The target was a conserved domain protein from Bacillota.

Target sequence: MENIIGISEAARLIGIAEQPLRCMLKSNKCTFGVAYKREGSTRHIYRIDKNALDRCLKGEQNLFKN

Starting antibody Fv: VH: EVQLVESGGGLVQPGGSLKLSCAASGFYFRNFYVHWVRQASGKGLEWVGRIKTKFNNYATAYAASMRGRLTISRDDSKNTAFLQMNSLKSDDTAMYYCVITIVFMPPQWGQGTLVTVSS VL: DIVMTQSPLSLSVTPGEPASISCRSSQSLLDSDGYTYLEWYLQKPGQSPQPLIYLASYRESGVPDRFSGSGSGTDFTLKIIRVEAEDAGTYYCMQGLSDPLTFGQGTRLEIK

Co-folded model of the target and the binder:
């Protein structure tokens, strides 16, 4: 079962504010989630894989791409 | 709550050594780079060095003015970073801050610990 | 090393008036990810530096909207629309693009 979470829960788990997390995801540097826009929209959608984030927080996976 | 507390400062004679500690709580310390930044009284901010994470093999970098006299280390199991300073000179007298960063995002600063090098 | 140069080094402002502080870098701070790695700090007397602005223009949480950061490439500006007494202190810019992290010399803001 996929476990996708939003910005608010992910920011709380990491211990950072939501705006920095949005910036991180939009930079395409994160291993645990993505930011994208649907065609015709000006708003970003954020999808975070909680299992991947948990591995990062446990020190089993790097938060950031090389 | 997020906290950074430096300790280990004090008075030391020229040529002496000190080991500073930065104790962290309330967050996943292992995922953050740790920097040391100093400020002499009435002066600006000067970066002295940093240590990366486990995924970067704990790679360190040091300011050229301090190279050869510093060792930065960390113990992620104790949420603590260290700054070992050797061969201290009077112009090393400063407030020393630990600063944590996560890649390019806003850093968290400690309150500082004072190092005084005086004969 | 990337050199950060601030001007002015000292500024005295009447309460309610605007203030503007310039920072210039010896190399572009724009990364390939489209973000510009410039930060602004305020250090009040007897305190550690407090973050104000990150990525050139993003306000840190809790920072009043009278503060704004702008600029691109190598030239950056911190503006305060209407200065208040609590804004007194020394302002630093810092580049976060590459080691060593480097700071401007600081700009002391005094309130008349």
């Amino acid at each position: 079962m996929e476990n996708i979470i939003g910005i608010s829960e992910a920011a709380r788990l990491i211990g950072i504010a939501e705006q920095p997390l949005r910036c991180m995801l939009k930079s395409n540097k994160c291993t645990f989630g993505v930011a994208y826009k649907r065609e015709g929209s000006t708003r970003h959608i954020y999808r975070i894989d909680k299992n991947a984030l948990d591995r990062c927080l446990k020190g089993e996976q790097n938060l950031f791409k090389n | 709550e997020v906290q950074l507390v430096e300790s280990g400062g004090g008075l030391v004679q020229p040529g002496g050594s000190l080991k500073l500690s930065c104790a962290a709580s309330g967050f996943y310390f292992r995922n953050f780079y740790v920097h040391w930044v100093r400020q002499a009284s009435g002066k600006g901010l000067e970066w002295v060095g940093r240590i990366k994470t486990k995924f970067n093999n704990y790679a360190t970098a040091y300011a050229a003015s301090m190279r050869g006299r510093l060792t930065i280390s960390r113990d992620d199991s104790k949420n603590t970073a260290f700054l070992q300073m050797n061969s201290l000179k009077s112009d090393d007298t400063a407030m020393y801050y630990c600063v944590i960063t996560i890649v390019f995002m806003p850093p968290q600063w400690g309150q500082g610990t004072l190092v005084t090098v005086s004969s | 090393d990337i050199v950060m140069t601030q001007s002015p080094l000292s500024l005295s402002v009447t309460p309610g008036e605007p203030a503007s502080i310039s920072c210039r870098s010896s190399q572009s701070l724009l990364d390939s990810d489209g973000y510009t790695y410039l930060e602004w700090y305020l250090q009040k007397p007897g305190q550690s530096p407090q973050p104000l602005i990150y990525l050139a223009s993003y306000r840190e949480s809790g920072v009043p909207d009278r503060f704004s950061g702008s600029g691109s490439g190598t030239d950056f500006t911190l503006k305060i629309i209407r200065v208040e007494a609590e804004d007194a202190g020394t302002y630093y810019c810092m580049q976060g693009l590459s080691d060593p992290l480097t700071f401007g010399q600081g700009t002391r803001l005094e309130i008349k």

Every structure and outcome here reflects how a predictive model saw the interface, and none was measured in a laboratory.

## Step 1: heavy-chain V103E

The heavy-chain swap V103E in CDR-H3 (each chain is numbered sequentially) was predicted to boost binding. The starting antibody could not be placed reliably on the target, whereas the variant adopted a defined pose with E103 against target F64. Without a starting pose to compare, the cause of the gain remained unclear. The variant became the working design.

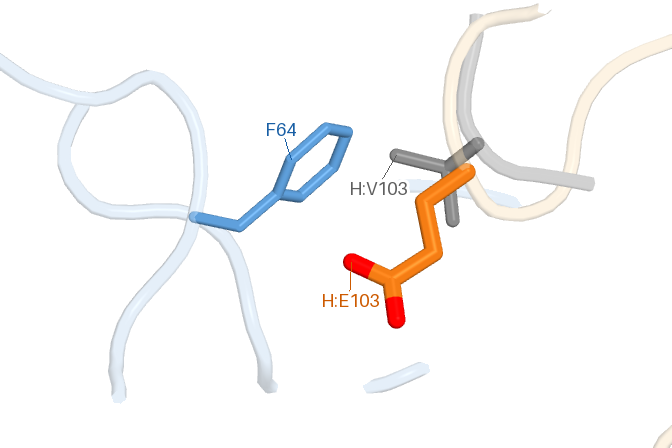
Heavy-chain V103E beside target F64, with the old side chain in gray, the new one in orange and the target in blue. Throughout, dashed lines are the polar contacts of just the one model drawn; the text goes by what most predictions agree on, which may be fewer bonds.

## Step 2: light-chain Y58L

Light-chain Y58L, in CDR-L2, left predicted binding about the same and was not kept. The tyrosine had rested against target Q19 and C23, while leucine reached only Q19. Light-chain Y54 gained a hydrogen bond to target Q19, which may have offset the lost contact.

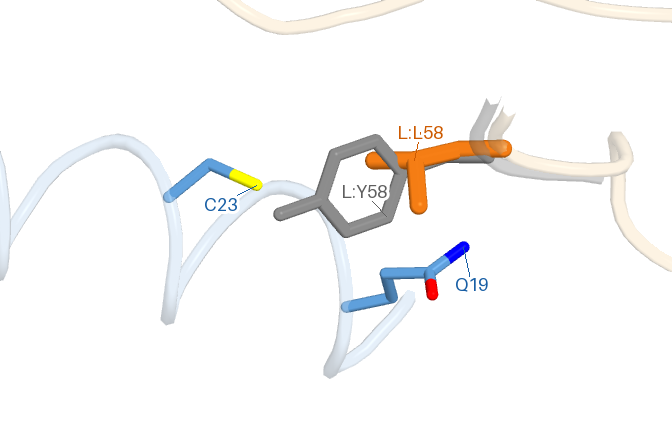
Light-chain Y58L with target Q19 and C23.

## Step 3: heavy-chain F27L

In CDR-H1, heavy-chain F27L was roughly equivalent by the score, so the working design stood. Neither side chain touched the target consistently. A salt bridge appeared between heavy-chain E103 and target K29, without evident net benefit.

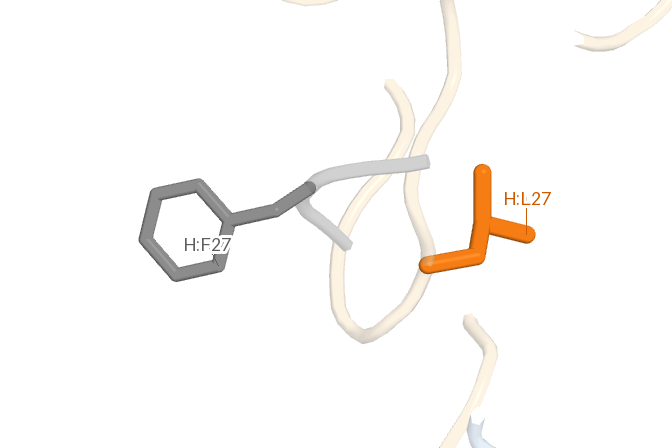
Heavy-chain F27L, with the old binder overlaid on the new pose and no target residue near enough to draw.

## Step 4: light-chain Y35H

The CDR-L1 swap light-chain Y35H was expected to hurt and was dropped. Tyrosine had donated a hydrogen bond to the backbone of target C23 and lain against target C23 and S27. With histidine, the pose became uncertain, perhaps because the shorter side chain could not reach that backbone while covering the helix surface.

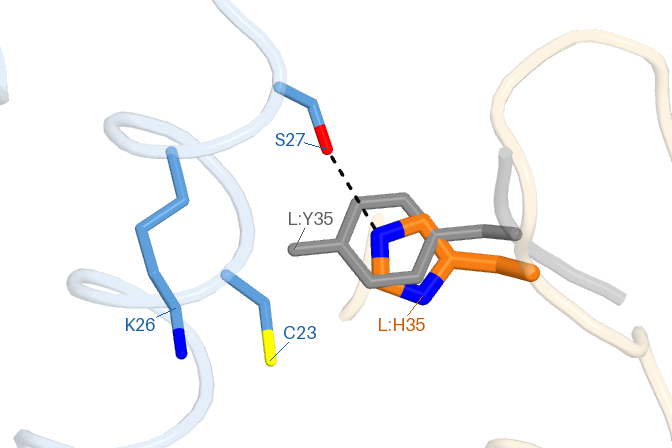
Light-chain Y35H with target C23, K26 and S27.

## Step 5: heavy-chain R30F

Heavy-chain R30F, in CDR-H1, was superior by the score and entered the working design. Arginine had hydrogen-bonded to the backbone of target L57 and leaned on target K58. Phenylalanine gave up the bond but spread across target L57, K58 and G59. A neutral ring plausibly suited this helix end better than a positive charge beside a lysine.

Elsewhere, heavy-chain K54 settled against target G59, and both light-chain Y54 and the backbone of light-chain R59 formed hydrogen bonds to target Q19.

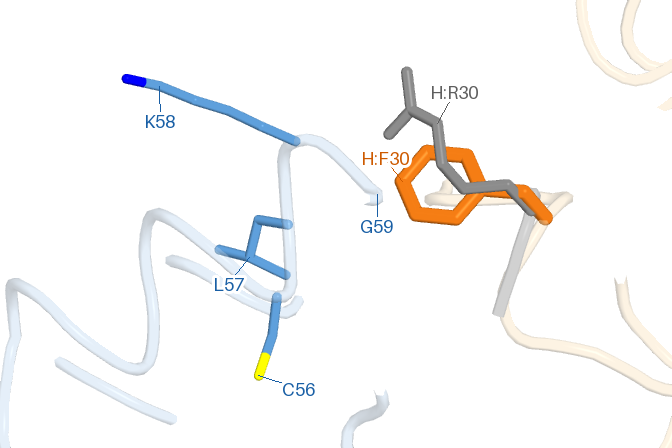
Heavy-chain R30F with target C56, L57, K58 and G59.

## Step 6: heavy-chain Y28F and N31D, light-chain Y58R

Combining heavy-chain Y28F and N31D in CDR-H1 with light-chain Y58R in CDR-L2 was predicted to diminish binding sharply, and none was retained. Heavy-chain Y28 had contacted target I14 and L57, heavy-chain N31 had met target L63, and light-chain Y58 had covered target Q19 and C23. The variant had no dependable pose. New charges beside uncharged target residues may have been costly, but no single swap could be blamed.

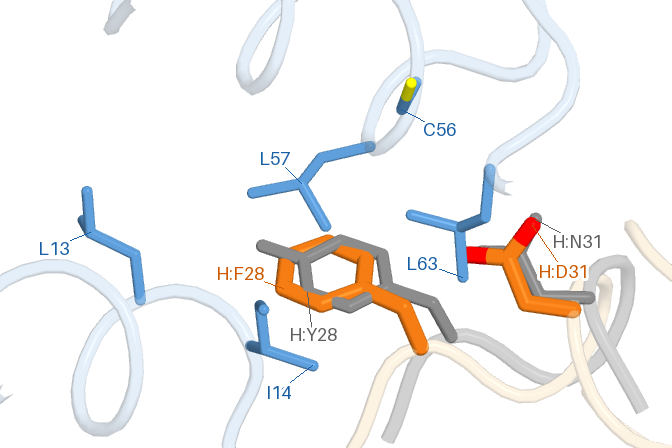
Heavy-chain Y28F and N31D with target L13, I14, C56, L57 and L63.

## Step 7: light-chain Y54F

The framework swap light-chain Y54F was inferior by the score and was set aside. Tyrosine had sat against target Q19 and P20, with a hydrogen bond to Q19. Phenylalanine, lacking the hydroxyl, kept only the P20 contact, and the backbone bond from light-chain R59 to target Q19 also disappeared. The hydroxyl thus seemed to help secure this part of the interface in the working design.

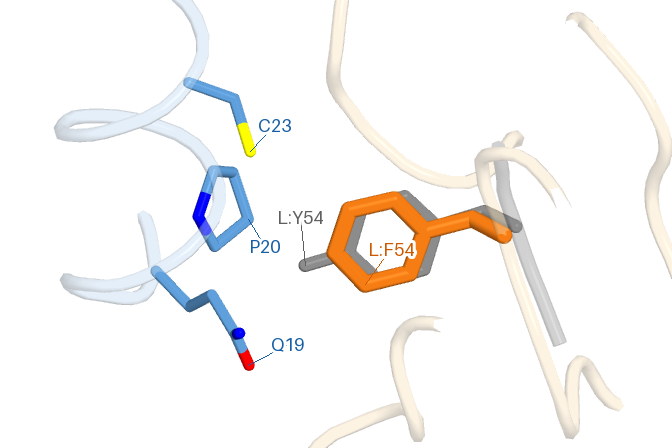
Light-chain Y54F with target Q19, P20 and C23.

## Step 8: light-chain Y54Q

At the same position, light-chain Y54Q was expected to hurt severely, so tyrosine stayed. Its contacts with target Q19 and P20 gave way to a complex that could not be modelled with confidence. Glutamine can form hydrogen bonds yet fared worse than phenylalanine, suggesting that the ring against target P20 mattered more than polarity alone.

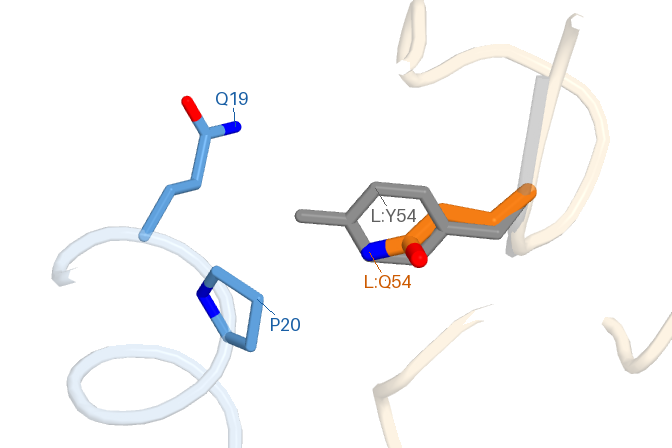
Light-chain Y54Q with target Q19 and P20.

## Step 9: light-chain D31W

Light-chain D31W, in CDR-L1, was predicted to diminish binding and was not adopted. Aspartate had formed a salt bridge with target K29, which the bulky, neutral tryptophan only grazed. Heavy-chain E103 gained a bridge to that lysine, but light-chain Y54 and R59 lost their hydrogen bonds to target Q19. The new bridge apparently did not make up for these losses.

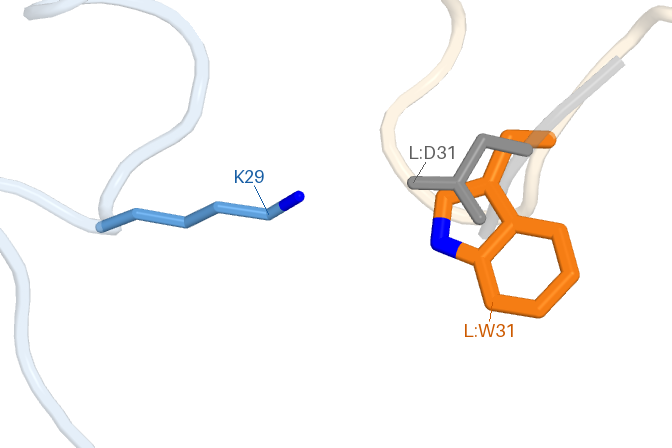
Light-chain D31W with target K29.

## Step 10: heavy-chain F55A

With heavy-chain F55A in CDR-H2, the variant was far inferior by the score and was discarded. Phenylalanine had stretched along the target loop formed by G59, E60, Q61 and N62, whereas alanine scarcely reached N62. Neighbouring heavy-chain K54 also lost both its packing against target G59 and its hydrogen bond to that backbone. The ring probably helped hold CDR-H2 against this loop.

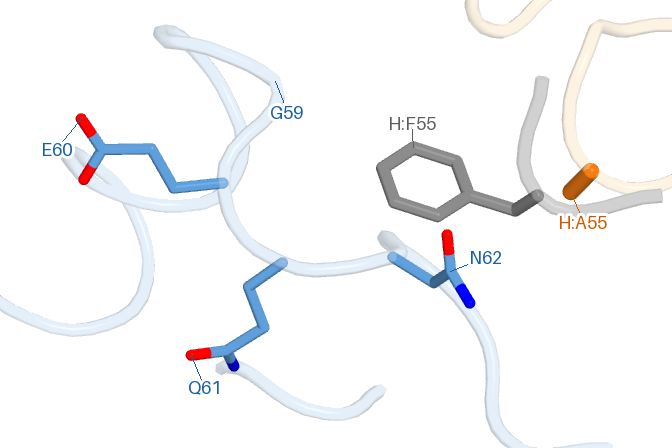
Heavy-chain F55A with target G59, E60, Q61 and N62.

## Step 11: heavy-chain F55L

Heavy-chain F55L was expected to hurt greatly, and the working design kept phenylalanine. Instead of lining the target loop from G59 to N62, leucine merely brushed target N62 and N66. Heavy-chain K54 again released target G59, and heavy-chain F104 lost contact with target K29. Hydrophobicity alone appeared insufficient where a broad, flat ring had been.

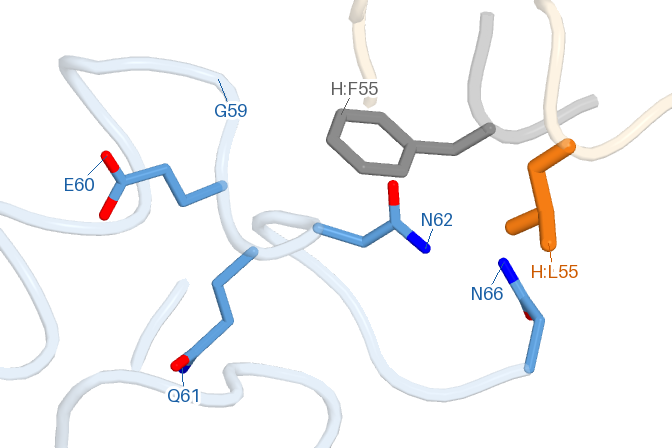
Heavy-chain F55L with target G59, E60, Q61, N62 and N66.

## Step 12: heavy-chain N31L and I102M, light-chain S98Q

Together, heavy-chain N31L in CDR-H1, heavy-chain I102M in CDR-H3 and light-chain S98Q in CDR-L3 were predicted to boost binding strongly, and all were carried forward. Leucine kept the asparagine's contact with target L63, offering it a nonpolar partner. Isoleucine had touched only target F64, while the longer, flexible methionine also reached target M24 and L63. Neither residue at light-chain position 98 engaged the target steadily.

Heavy-chain E103 gained a salt bridge with target K29. Meanwhile, heavy-chain F30 left target K58, and the hydrogen bonds from light-chain Y54 and R59 to target Q19 were lost, so these seemed dispensable in this setting. Fuller coverage of the hydrophobic patch was a plausible reason for the gain, although no swap was tested alone.

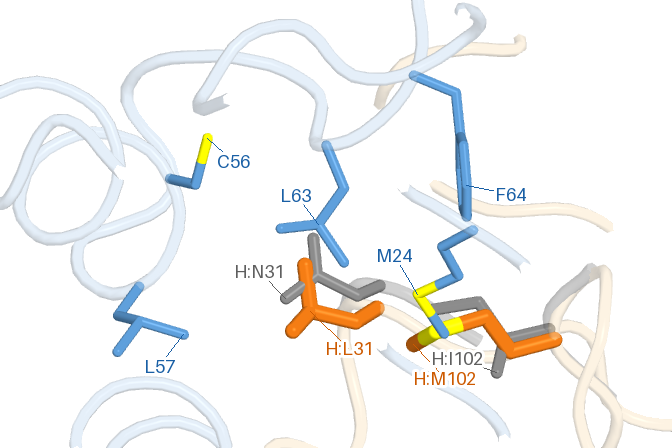
Heavy-chain I102M and N31L with target M24, C56, L57, L63 and F64.

## Step 13: heavy-chain F55E

By the score, heavy-chain F55E was far inferior to the updated working design, and it was rejected. Of the target stretch from G59 to N62 that the ring had covered, glutamate contacted only N62. Heavy-chain K54 lost its hold on target G59, and heavy-chain L31 parted from target L63. As with alanine and leucine, the missing ring was the likely cause, possibly compounded by a negative charge near target E60.

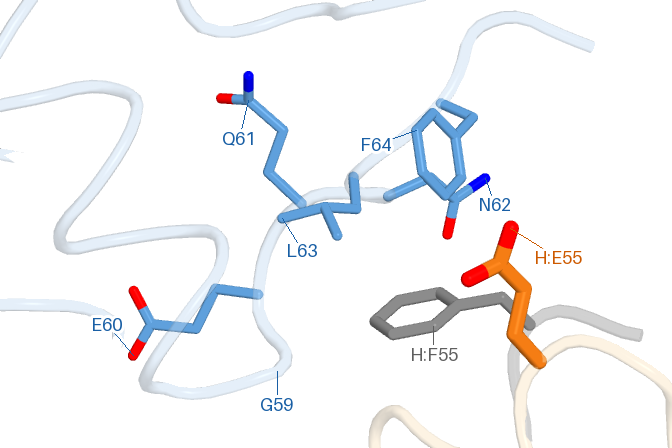
Heavy-chain F55E with the target loop from G59 to F64.

## Step 14: heavy-chain F55M and E103S, light-chain Y54W

Heavy-chain F55M and E103S, made alongside light-chain Y54W, were predicted to diminish binding substantially and were not kept. Methionine retained target Q61 and N62 but not G59 or E60. Serine still touched target F64 but could not form the salt bridge with target K29. Tryptophan extended the framework contact from target P20 to Q19 and C23 as well.

Heavy-chain K54 also detached from target G59, and heavy-chain F104 from target K29. The pattern resembled the other replacements of heavy-chain F55, though the individual effects could not be separated.

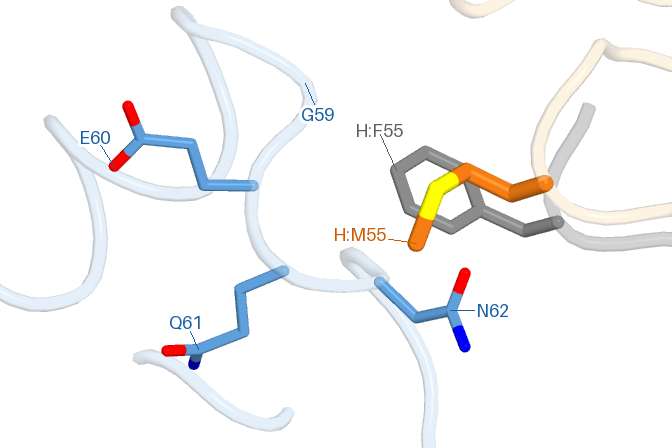
Heavy-chain F55M with target G59, E60, Q61 and N62.

## Step 15: heavy-chain Y28T

The CDR-H1 swap heavy-chain Y28T was expected to hurt, leaving the working design unchanged. Tyrosine had rested on target I14 and L57, while threonine made no lasting contact. It was probably too short to reach these nonpolar helix residues.

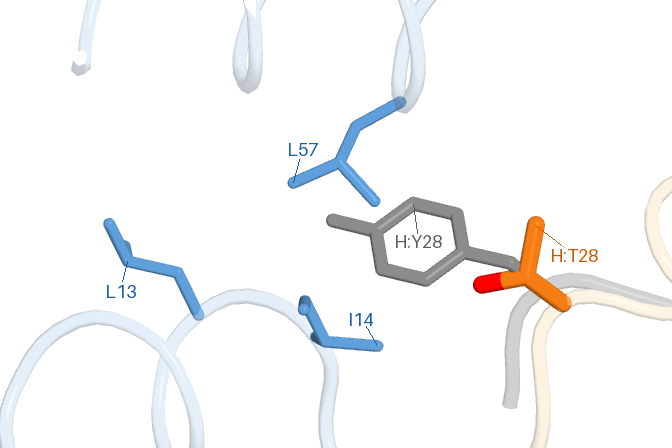
Heavy-chain Y28T with target L13, I14 and L57.

## Step 16: heavy-chain F104G, M105A and P107A

In CDR-H3, heavy-chain F104G, M105A and P107A were jointly much inferior by the score and were dropped. Phenylalanine had nestled among target C23, M24, S27, K29 and F64, whereas glycine only skimmed P20, C23 and M24. Methionine had covered target I16, P20 and M24, and alanine kept just a faint contact with P20. Heavy-chain position 107 had no stable target contact in either form.

New contacts from heavy-chain P106 to target P20 and from light-chain D33 to target S27 did not compensate. Lost hydrophobic bulk was a likely explanation, although altered loop shape may also have contributed.

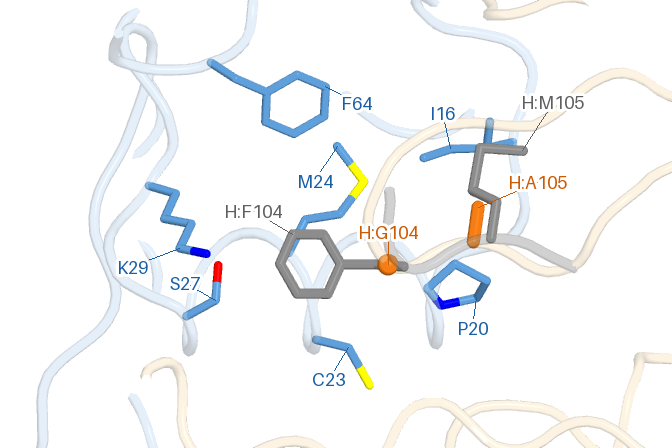
Heavy-chain F104G and M105A with target I16, P20, C23, M24, S27, K29 and F64.

## The final design

The best design overall came from step 12 and carried heavy-chain R30F, N31L, I102M and V103E with light-chain S98Q. It was far superior to the start by the score, and its interface was predicted with confidence.

Final sequence: VH: EVQLVESGGGLVQPGGSLKLSCAASGFYFFLFYVHWVRQASGKGLEWVGRIKTKFNNYATAYAASMRGRLTISRDDSKNTAFLQMNSLKSDDTAMYYCVITMEFMPPQWGQGTLVTVSS VL: DIVMTQSPLSLSVTPGEPASISCRSSQSLLDSDGYTYLEWYLQKPGQSPQPLIYLASYRESGVPDRFSGSGSGTDFTLKIIRVEAEDAGTYYCMQGLQDPLTFGQGTRLEIK

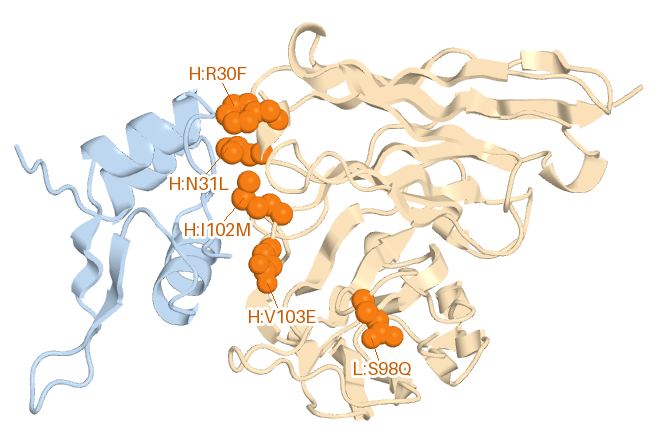
The whole final complex, with the target in pale blue, the binder in pale orange and side chains that differ from the start as orange spheres.

## What the predictions favored

The predictions favored large nonpolar side chains in CDR-H3, where heavy-chain M102, F104 and M105 together covered target I16, P20, C23, M24, L63 and F64. The clearest preference was for phenylalanine at heavy-chain position 55, lying along target G59 to N62 while heavy-chain K54 bonded to the G59 backbone. In CDR-H1, the rings of heavy-chain Y28 and F30 were favored around target L57, with heavy-chain L31 meeting target L63.

Target K29 was best served by acidic partners, namely light-chain D31 and D33 and heavy-chain E103. Along the target helix from Q19 to S27, tyrosine was preferred at light-chain positions 35 and 54, while light-chain position 58 tolerated leucine.

The changes to avoid, by these predictions, were replacing the phenylalanine at heavy-chain 55 with a small, aliphatic or acidic residue, shortening heavy-chain Y28, exchanging light-chain Y35 or Y54 for smaller side chains, putting a bulky neutral residue at light-chain 31, and stripping the large side chains from CDR-H3.